Mutating a nanobody against a copper-binding protein

The target was a copper-binding protein from Sulfitobacter sulfitobacter-genus species Sulfitobacter sabulilitoris, or possibly one domain of it.

Target sequence: MMVLRATTALGSRKTGACPMLMITRRSAVLAPLAAVFVPTPARSALRHEVVIRNMAFQPASLSIRPGDSVTWVNRGLSRHTVTGTQGRWNTGVLPPGSAATVTFTELGTHAYFCSIHPSMKGRIIVN

Starting nanobody, numbered sequentially and not by an antibody scheme: DVQLVESGGGLVQPGGSLRLSCAASESIAGIDNLAWYRQGPGEQRELVAVISSGGLTDYADSVKGRFTISRDNAKNMVYLLMSNLRPEDTAVYYCNREGGSPWGQGTQVTVSS

Co-folded model of the target and the binder:
């Protein structure tokens, strides 16, 4: 269905775009100034999916950014858990068809396993 | 608890086939998920195949396409047909209901070349 695009968004038609603030020709200092004062665009946290099927976490290794979340969806026939190896987090038992979501904010590797089937292993890499 | 006794293991060459049998002491018709597990040397026991009371099946990626689980409720048997066997399939194989205890003795499968 066609509705108005976010014409109320920044950079819409009437008042000109916000990028106009950076029109400078001070070539000797532009590189440092641009590097220092160019704001990083705000990033919405992403949701990622790991499917539990074939007695495995798919993908077994997933890289995400701080603040992102991961949803495990059990599409197999067996019950599973997603249990942090260091014991700091645990989804509890996920029956077939169920799902659980965990948000990760701490940088590093968060290894996990299924406590019912300990040979099923995975990790979330937050960088 | 239902007692489950595994048999049919043996020594086989790579690429070969074996059929494992699991005999139940009682009717399995009312038991939902029945499964085969395996444990290789120095490894944790892993689930390799599951069959529901309705006949739906699920397999570990490492065996999918090569192993077939089946159940015969009339004979109180669960089977694992293993084809195209590889050395990494070498393990003791166990049959159990999912979440069940205790474990049987298992049956040794050795794939050597």
């Amino acid at each position: 269905m066609m509705v108005l695009r976010a014409t109320t968004a920044l950079g819409s038609r009437k008042t000109g775009a916000c990028p106009m603030l950076m029109i400078t020709r001070r070539s000797a200092v532009l590189a440092p100034l641009a590097a220092v004062f160019v704001p990083t665009p705000a990033r919405s946290a992403l949701r990622h999916e790991v499917v539990i099927r074939n007695m495995a976490f798919q993908p077994a290794s997933l890289s995400i950014r701080p603040g992102d979340s991961v949803t495990w969806v059990n599409r197999g026939l067996s019950r599973h858990t997603v249990t942090g190896t260091q014991g700091r987090w645990n989804t509890g038992v996920l029956p077939p068809g169920s799902a659980a979501t965990v948000t990760f904010t701490e940088l590093g590797t968060h290894a996990y396993f299924c406590s019912i089937h300990p040979s099923m292993k995975g990790r979330i890499i937050v960088n | 608890d239902v007692q489950l006794v595994e048999s049919g293991g043996g020594l086989v060459q790579p690429g070969g086939s074996l059929r494992l049998s699991c005999a139940a002491s009682e009717s399995i018709a009312g038991i939902d998920n029945l499964a085969w597990y395996r444990q290789g040397p120095g490894e944790q026991r892993e689930l390799v195949a599951v069959i529901s009371s309705g006949g739906l099946t699920d397999y570990a990626d490492s065996v999918k396409g090569r192993f077939t689980i089946s159940r015969d409720n009339a004979k109180n048997m669960v089977y694992l047909l293993m084809s195209n066997l590889r050395p990494e399939d070498t393990a003791v194989y166990y049959c159990n209901r999912e979440g069940g205890s205790p474990w049987g003795q298992g049956t040794q499968v050795t794939v050597s070349s």

All structures and outcomes here were computed, and none was measured in an experiment.

T57I, in the binder's CDR2, was checked in silico and looked like a downgrade. Neither the threonine nor the isoleucine version could be placed reliably on the target, so there were no contacts to explain the difference. The starting design remained the incumbent, the best design so far.

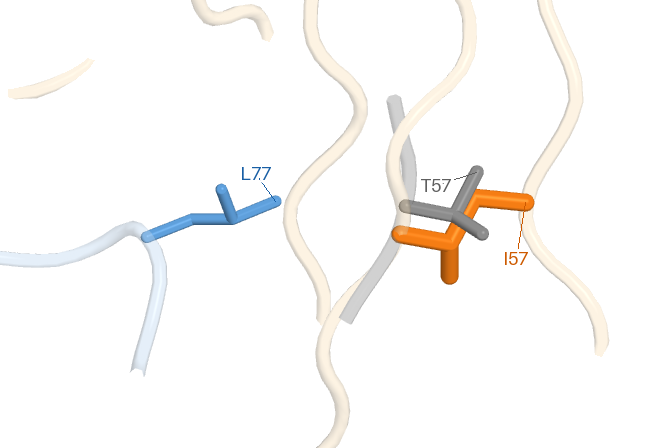
T57I near target L77, with the old side chain in gray, the new one in orange and the target in blue. Here and below, any dashes link polar atoms that lie close in one sampled model; the text goes by what most predictions agree on, which may be fewer bonds.

With G99Y in CDR3, the nanobody was predicted to outbind the incumbent. A credible complex now emerged, in which the tyrosine hydrogen-bonded to the backbone of target R79 and lay against target R79 and I116. Glycine has no side chain, so a broad ring with a polar tip plausibly gave this loop an anchor it had lacked. G99Y was carried forward.

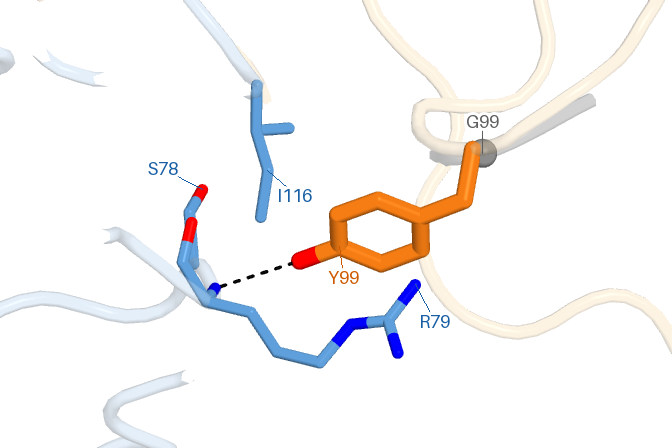
G99Y with target residues S78, R79 and I116.

D58E versus the incumbent: much stronger predicted binding. In CDR2, the aspartate had only rested against target L77. The glutamate hydrogen-bonded to the backbone of target N54 and L77 and fitted against N54, M55, G76 and L77. Both side chains carry the same charge, so the gain probably came from reach, with one extra methylene letting the residue bridge two target loops. D58E was kept.

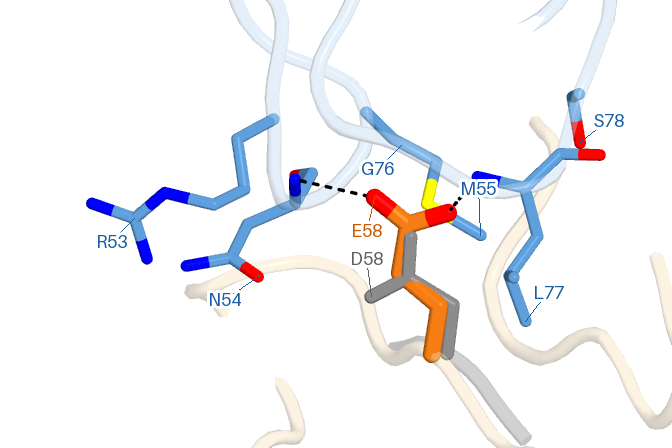
D58E among target residues N54, M55, G76 and L77.

The L56A variant's predicted affinity for the target stayed about the same. This CDR2 position touched target L77 as either leucine or alanine, which suggested that the outer part of the leucine added little. The incumbent kept L56.

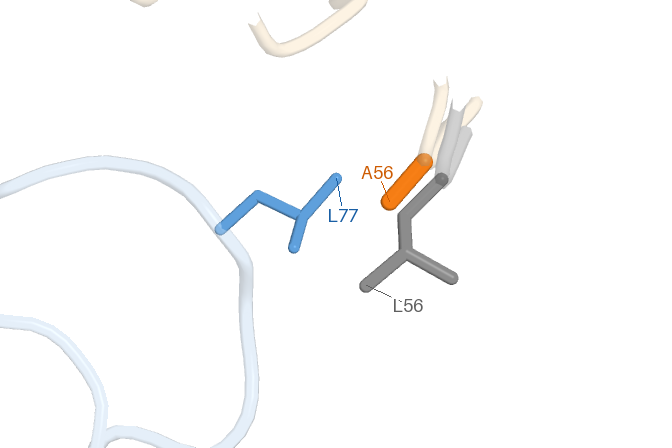
L56A beside target L77.

Checked in silico, L56Y/Y59N/Y99L looked like a large downgrade, and the variant had no dependable placement. In the incumbent, binder L56 had touched target L77, binder Y59 had grazed target N54 and M55, and binder Y99 had hydrogen-bonded to the target's R79 backbone. A leucine side chain cannot make that bond, though the loss could not be assigned to any one mutation.

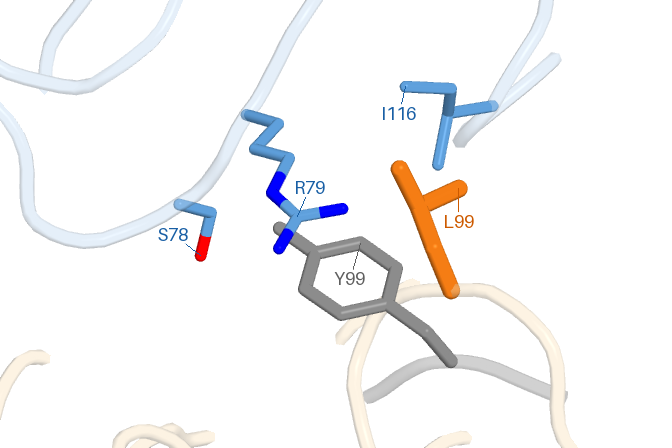
Y99L with target residues S78, R79 and I116.

With V50Y included, the binder was expected to fall far short of the incumbent. The CDR2 valine had nestled against target M55 and L77, a good match for a small hydrophobic side chain. Tyrosine left no convincing complex, perhaps because its ring was too large for the space.

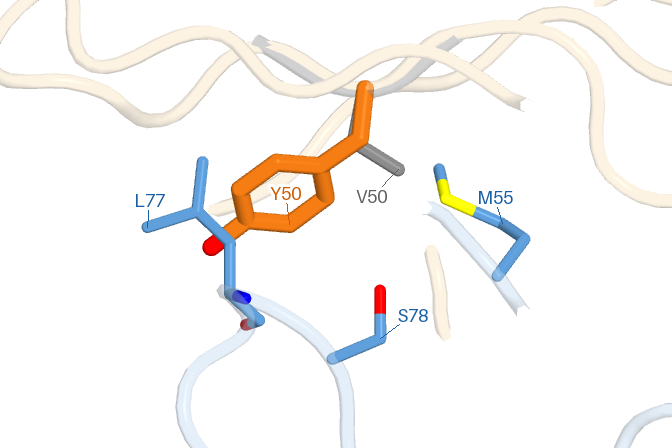
V50Y laid onto the earlier design's pose, with target M55, L77 and S78.

L56E/Y59D/S101G versus the incumbent: stronger in the prediction. Binder E56 still leaned on target L77, and D59 made a backbone hydrogen bond to target N54, where the tyrosine had only brushed the surface. Position 101 in CDR3 had no lasting target contact before or after.

The rest of the interface shifted too. Binder A60 met target M55, while binder V50 and E58 lost touch with it. The hydrogen bond from binder D61 to target N54 gave way to one between their backbones, and binder E98 gained a hydrogen bond to target H117. The stretch around the end of CDR2 may have settled more snugly, but no single mutation could take the credit. All three joined the incumbent.

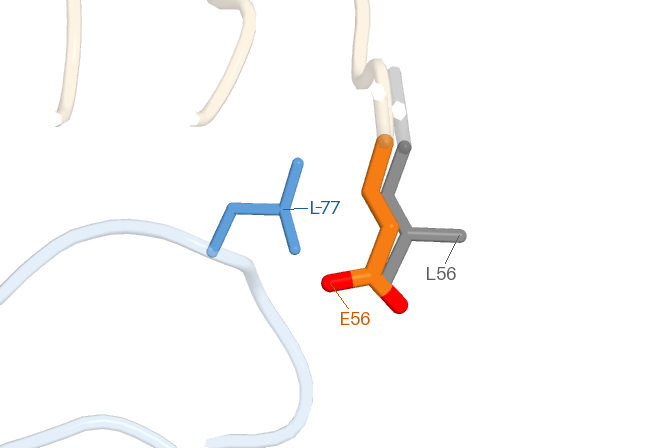
L56E beside target L77.

The Y99H variant's modelled affinity decreased. Histidine still lay against target R79 and hydrogen-bonded to it, but the tyrosine's bond to that residue's backbone was gone, as was its contact with target I116. The smaller ring apparently did only part of the job.

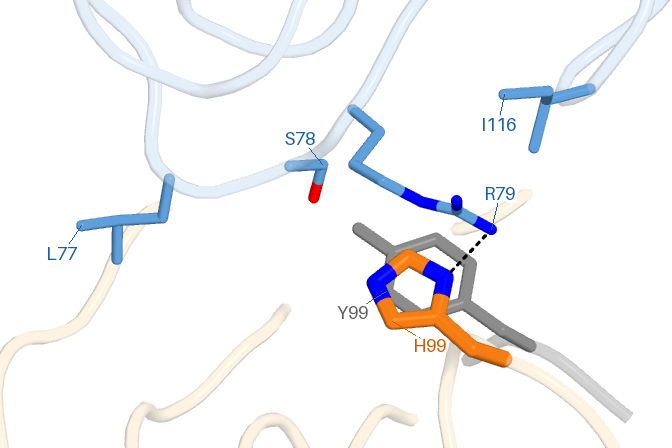
Y99H with target residues L77, S78, R79 and I116.

An in silico check of Y99I pointed to a large downgrade. Isoleucine stayed against target R79 but lost the backbone hydrogen bond and the contact with target I116. Elsewhere, binder E58 regained target M55, while binder E98 lost its bond to target H117. Hydrophobic bulk alone seemed a poor substitute for tyrosine.

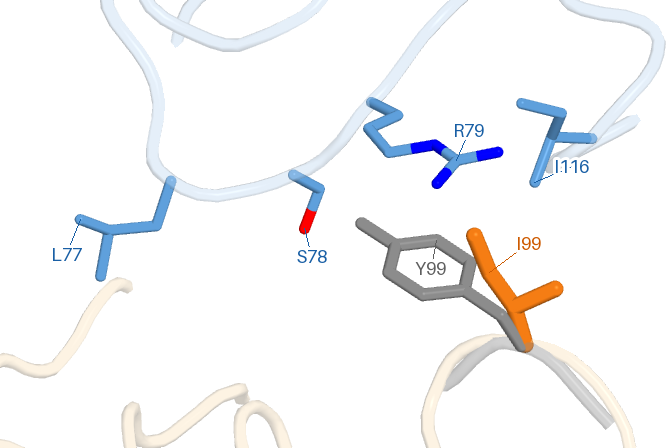
Y99I with target residues L77, S78, R79 and I116.

Carrying V50I, the binder was predicted to underperform the incumbent by a wide margin. Valine had sat against target L77, whereas the larger isoleucine only skimmed L77 and S78. Binder A60 also lost target M55, binder D61 its backbone bond with target N54, and binder E98 its bond to target H117. One added methylene may have been enough to nudge the two surfaces out of register.

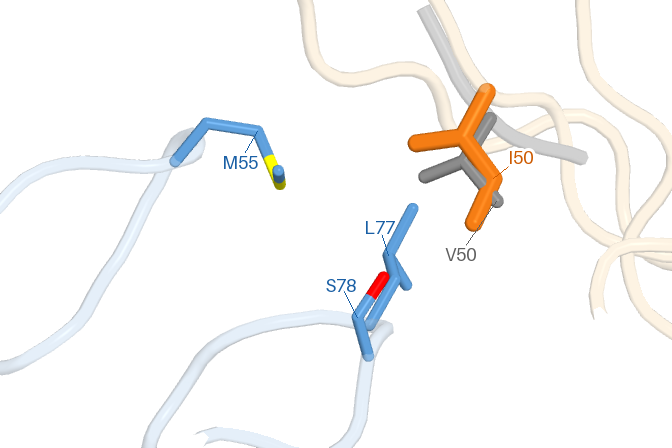
V50I with target residues M55, L77 and S78.

N33V/V50Y/E58W versus the incumbent: far weaker computed binding, with no trustworthy bound arrangement. Binder N33, in CDR1, had hydrogen-bonded to the backbone of target L77, and binder E58 to that of target N54 and L77. Both polar side chains gave way to more hydrophobic ones. Their share of the damage was unclear, since V50Y alone had already been very costly in an earlier design.

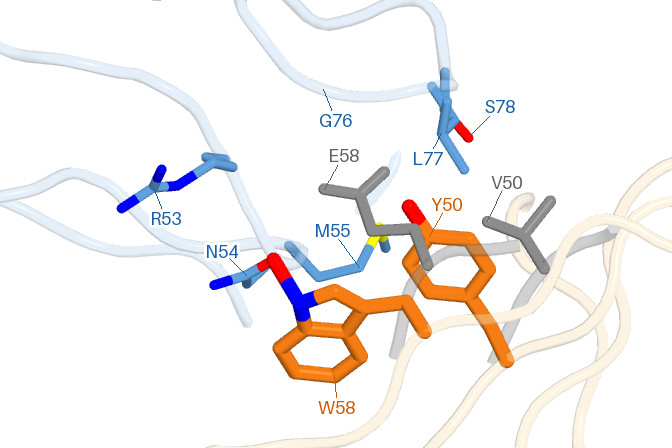
E58W and V50Y among target residues N54, M55, G76, L77 and S78.

The E98Y variant's predicted affinity dropped sharply. The CDR3 glutamate had hydrogen-bonded to target S78 and H117, and with tyrosine the nanobody could no longer be positioned with confidence. A carboxylate can accept hydrogen bonds from several directions, an arrangement that a bulky, neutral ring probably could not reproduce here.

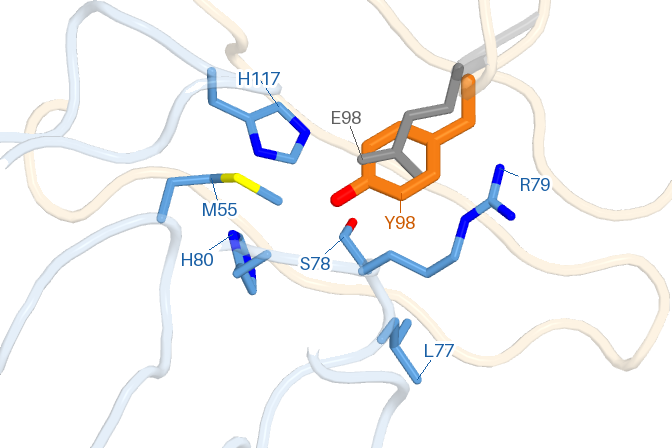
E98Y laid onto the earlier design's pose, with target S78, R79, H80 and H117.

Tested computationally, N33Y/V50L/Y99T looked like a major step down. Binder Y33 merely grazed target L77, where asparagine had bonded to the backbone. Binder L50 touched target L77 and S78, but T99 kept none of the tyrosine's steady contacts, and binder D59 lost its bond to target N54. New hydrogen bonds from binder Q44 to target K121 and from binder D61 to target Q58 evidently did not compensate.

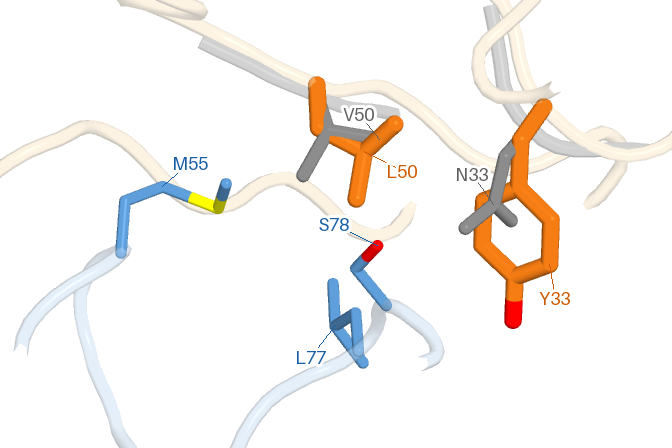
V50L and N33Y with target residues M55, L77 and S78.

With Y99G, a return to the starting residue, the binder was expected to trail the incumbent badly. Glycine held on to neither target R79 nor I116. The mutations adopted since G99Y had apparently not made the tyrosine dispensable.

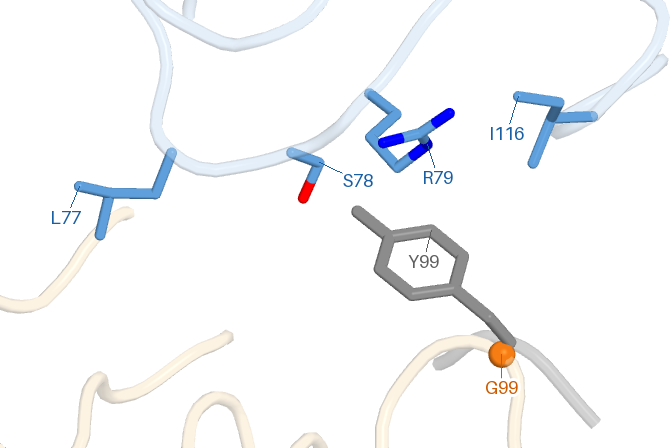
Y99G with target residues L77, S78, R79 and I116.

Y99E versus the incumbent: weaker, by prediction. A glutamate might seem a natural partner for the positive charge of target R79, but it formed no stable contact with the target, and the tyrosine's hold on R79 and I116 was lost. The contacts did not explain why this cost less than isoleucine, which had at least touched R79.

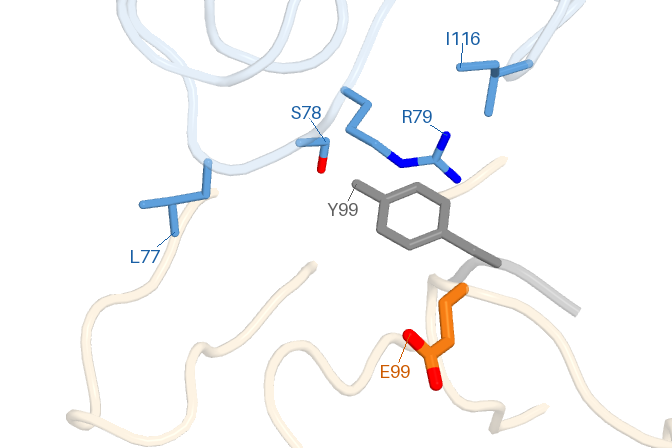
Y99E with target residues L77, S78, R79 and I116.

The E56R/D59W/Y99D variant's computed affinity decreased. Binder R56 still rested on target L77, but W59 only brushed target N54 and M55, without the earlier backbone bond, and D99 found no steady partner. The contacts of binder A60, D61 and E98 with target M55, N54 and H117, respectively, also disappeared. Either the CDR2 mutations or the missing tyrosine could have contributed.

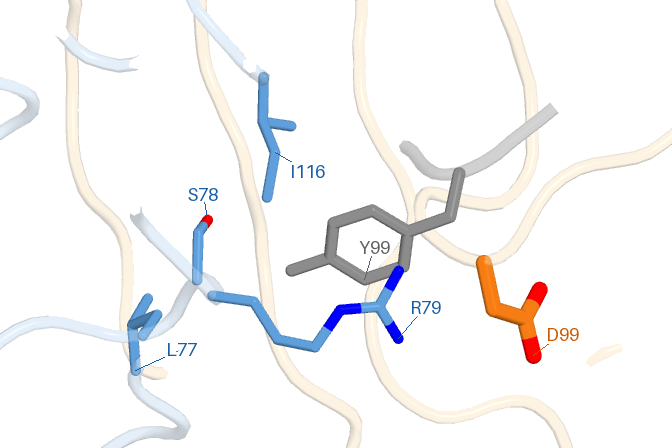
Y99D with target residues L77, S78, R79 and I116.

In silico, N33D/V50G/D59T looked like a severe downgrade and yielded no reliable complex. Binder N33 and V50 had both engaged target L77, and binder D59 had bonded to target N54. Aspartate lacks asparagine's hydrogen-bond donor, and glycine removes valine's hydrophobic surface. Both were plausible causes, but neither was tested alone.

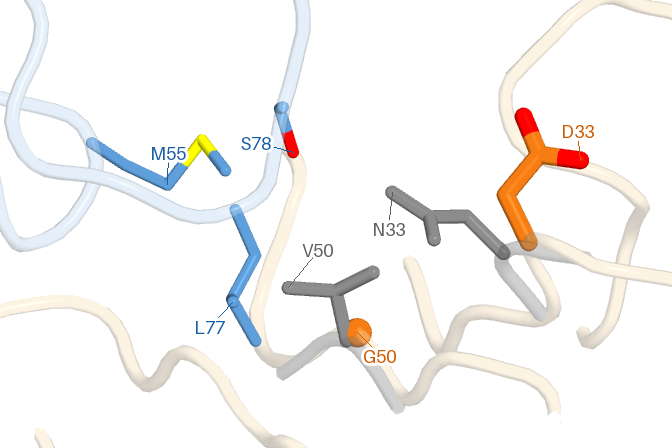
N33D and V50G laid onto the earlier design's pose, with target M55, L77 and S78.

As long as it carried E56D/T57I/Y99A, the nanobody was predicted to bind far more weakly than the incumbent, and its position on the target was uncertain. Binder E56 had leaned on target L77, which binder T57 had scarcely reached. Losing the tyrosine's contacts with target R79 and I116 was a likely cause, given Y99G, although T57I had also hurt the starting design.

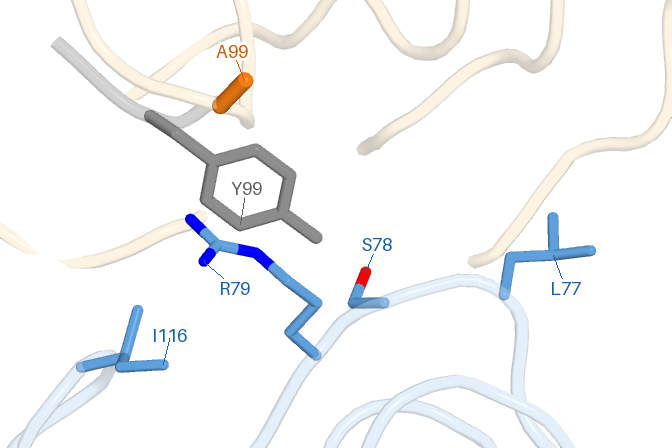
Y99A with target residues L77, S78, R79 and I116.

N33L/E56M/E98N versus the incumbent: much weaker modelled binding, with no well-defined complex. Leucine removed the polar side chain of binder N33, which had bonded to the target's L77 backbone, and methionine replaced the glutamate resting on L77. At binder position 98, the shorter, neutral asparagine may have been unable to span target S78 and H117. The separate effects could not be untangled.

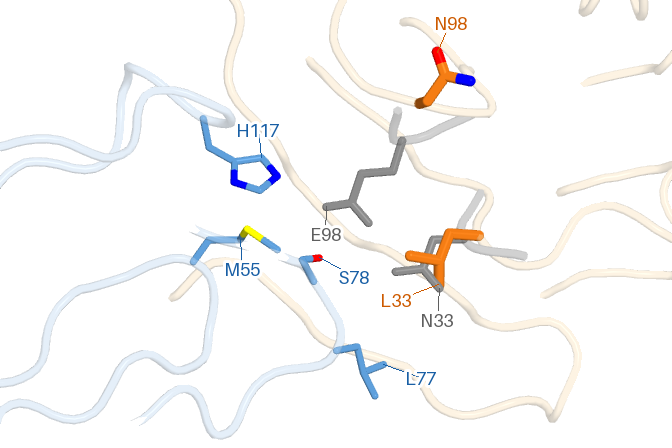
E98N and N33L laid onto the earlier design's pose, with target M55, L77, S78 and H117.

The best design overall was L56E/D58E/Y59D/G99Y/S101G. It had a confidently modelled interface and was predicted to bind far better than the starting nanobody.

Final sequence: DVQLVESGGGLVQPGGSLRLSCAASESIAGIDNLAWYRQGPGEQRELVAVISSGGETEDADSVKGRFTISRDNAKNMVYLLMSNLRPEDTAVYYCNREYGGPWGQGTQVTVSS

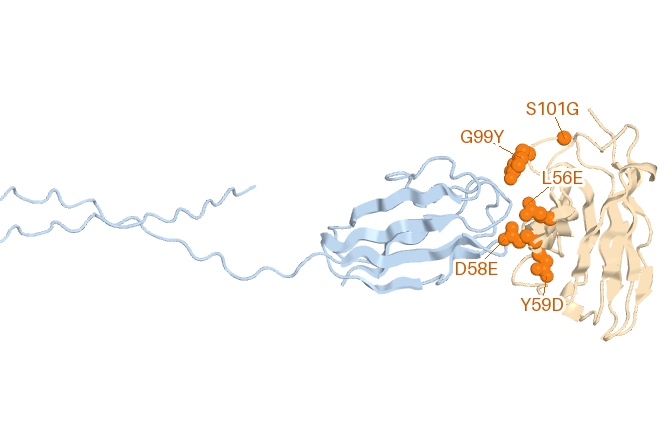
The whole final complex, with the target in pale blue, the binder in pale orange and the side chains that differ from the start as orange spheres.

The predictions favored a binder that hydrogen-bonded to the target's loop backbone at N54, L77 and R79 while covering the hydrophobic side chains of target M55, L77 and I116. The clearest gains came from two binder positions. At 58, glutamate reached across two target loops and far outdid aspartate. At 99, tyrosine combined a ring against target R79 and I116 with a bond to the R79 backbone, and every variant that replaced it fared worse.

Around these, the predictions favored keeping a compact valine at binder position 50, against target L77, and a glutamate at 98, bonded to target S78 and H117. Binder N33 and D59 supplied hydrogen bonds to target L77 and N54, respectively, though they were only ever mutated alongside other residues. The binder's framework took part as well, with L47 against target M55 and H117, A60 against target M55, and D61 paired backbone to backbone with target N54. Binder position 56 seemed more forgiving, touching target L77 as leucine, alanine, glutamate or arginine.

The changes to avoid in the binder, according to the predictions, were extra bulk at 50, even as little as isoleucine adds, a tyrosine in place of E98, and a smaller, aliphatic or acidic residue in place of Y99.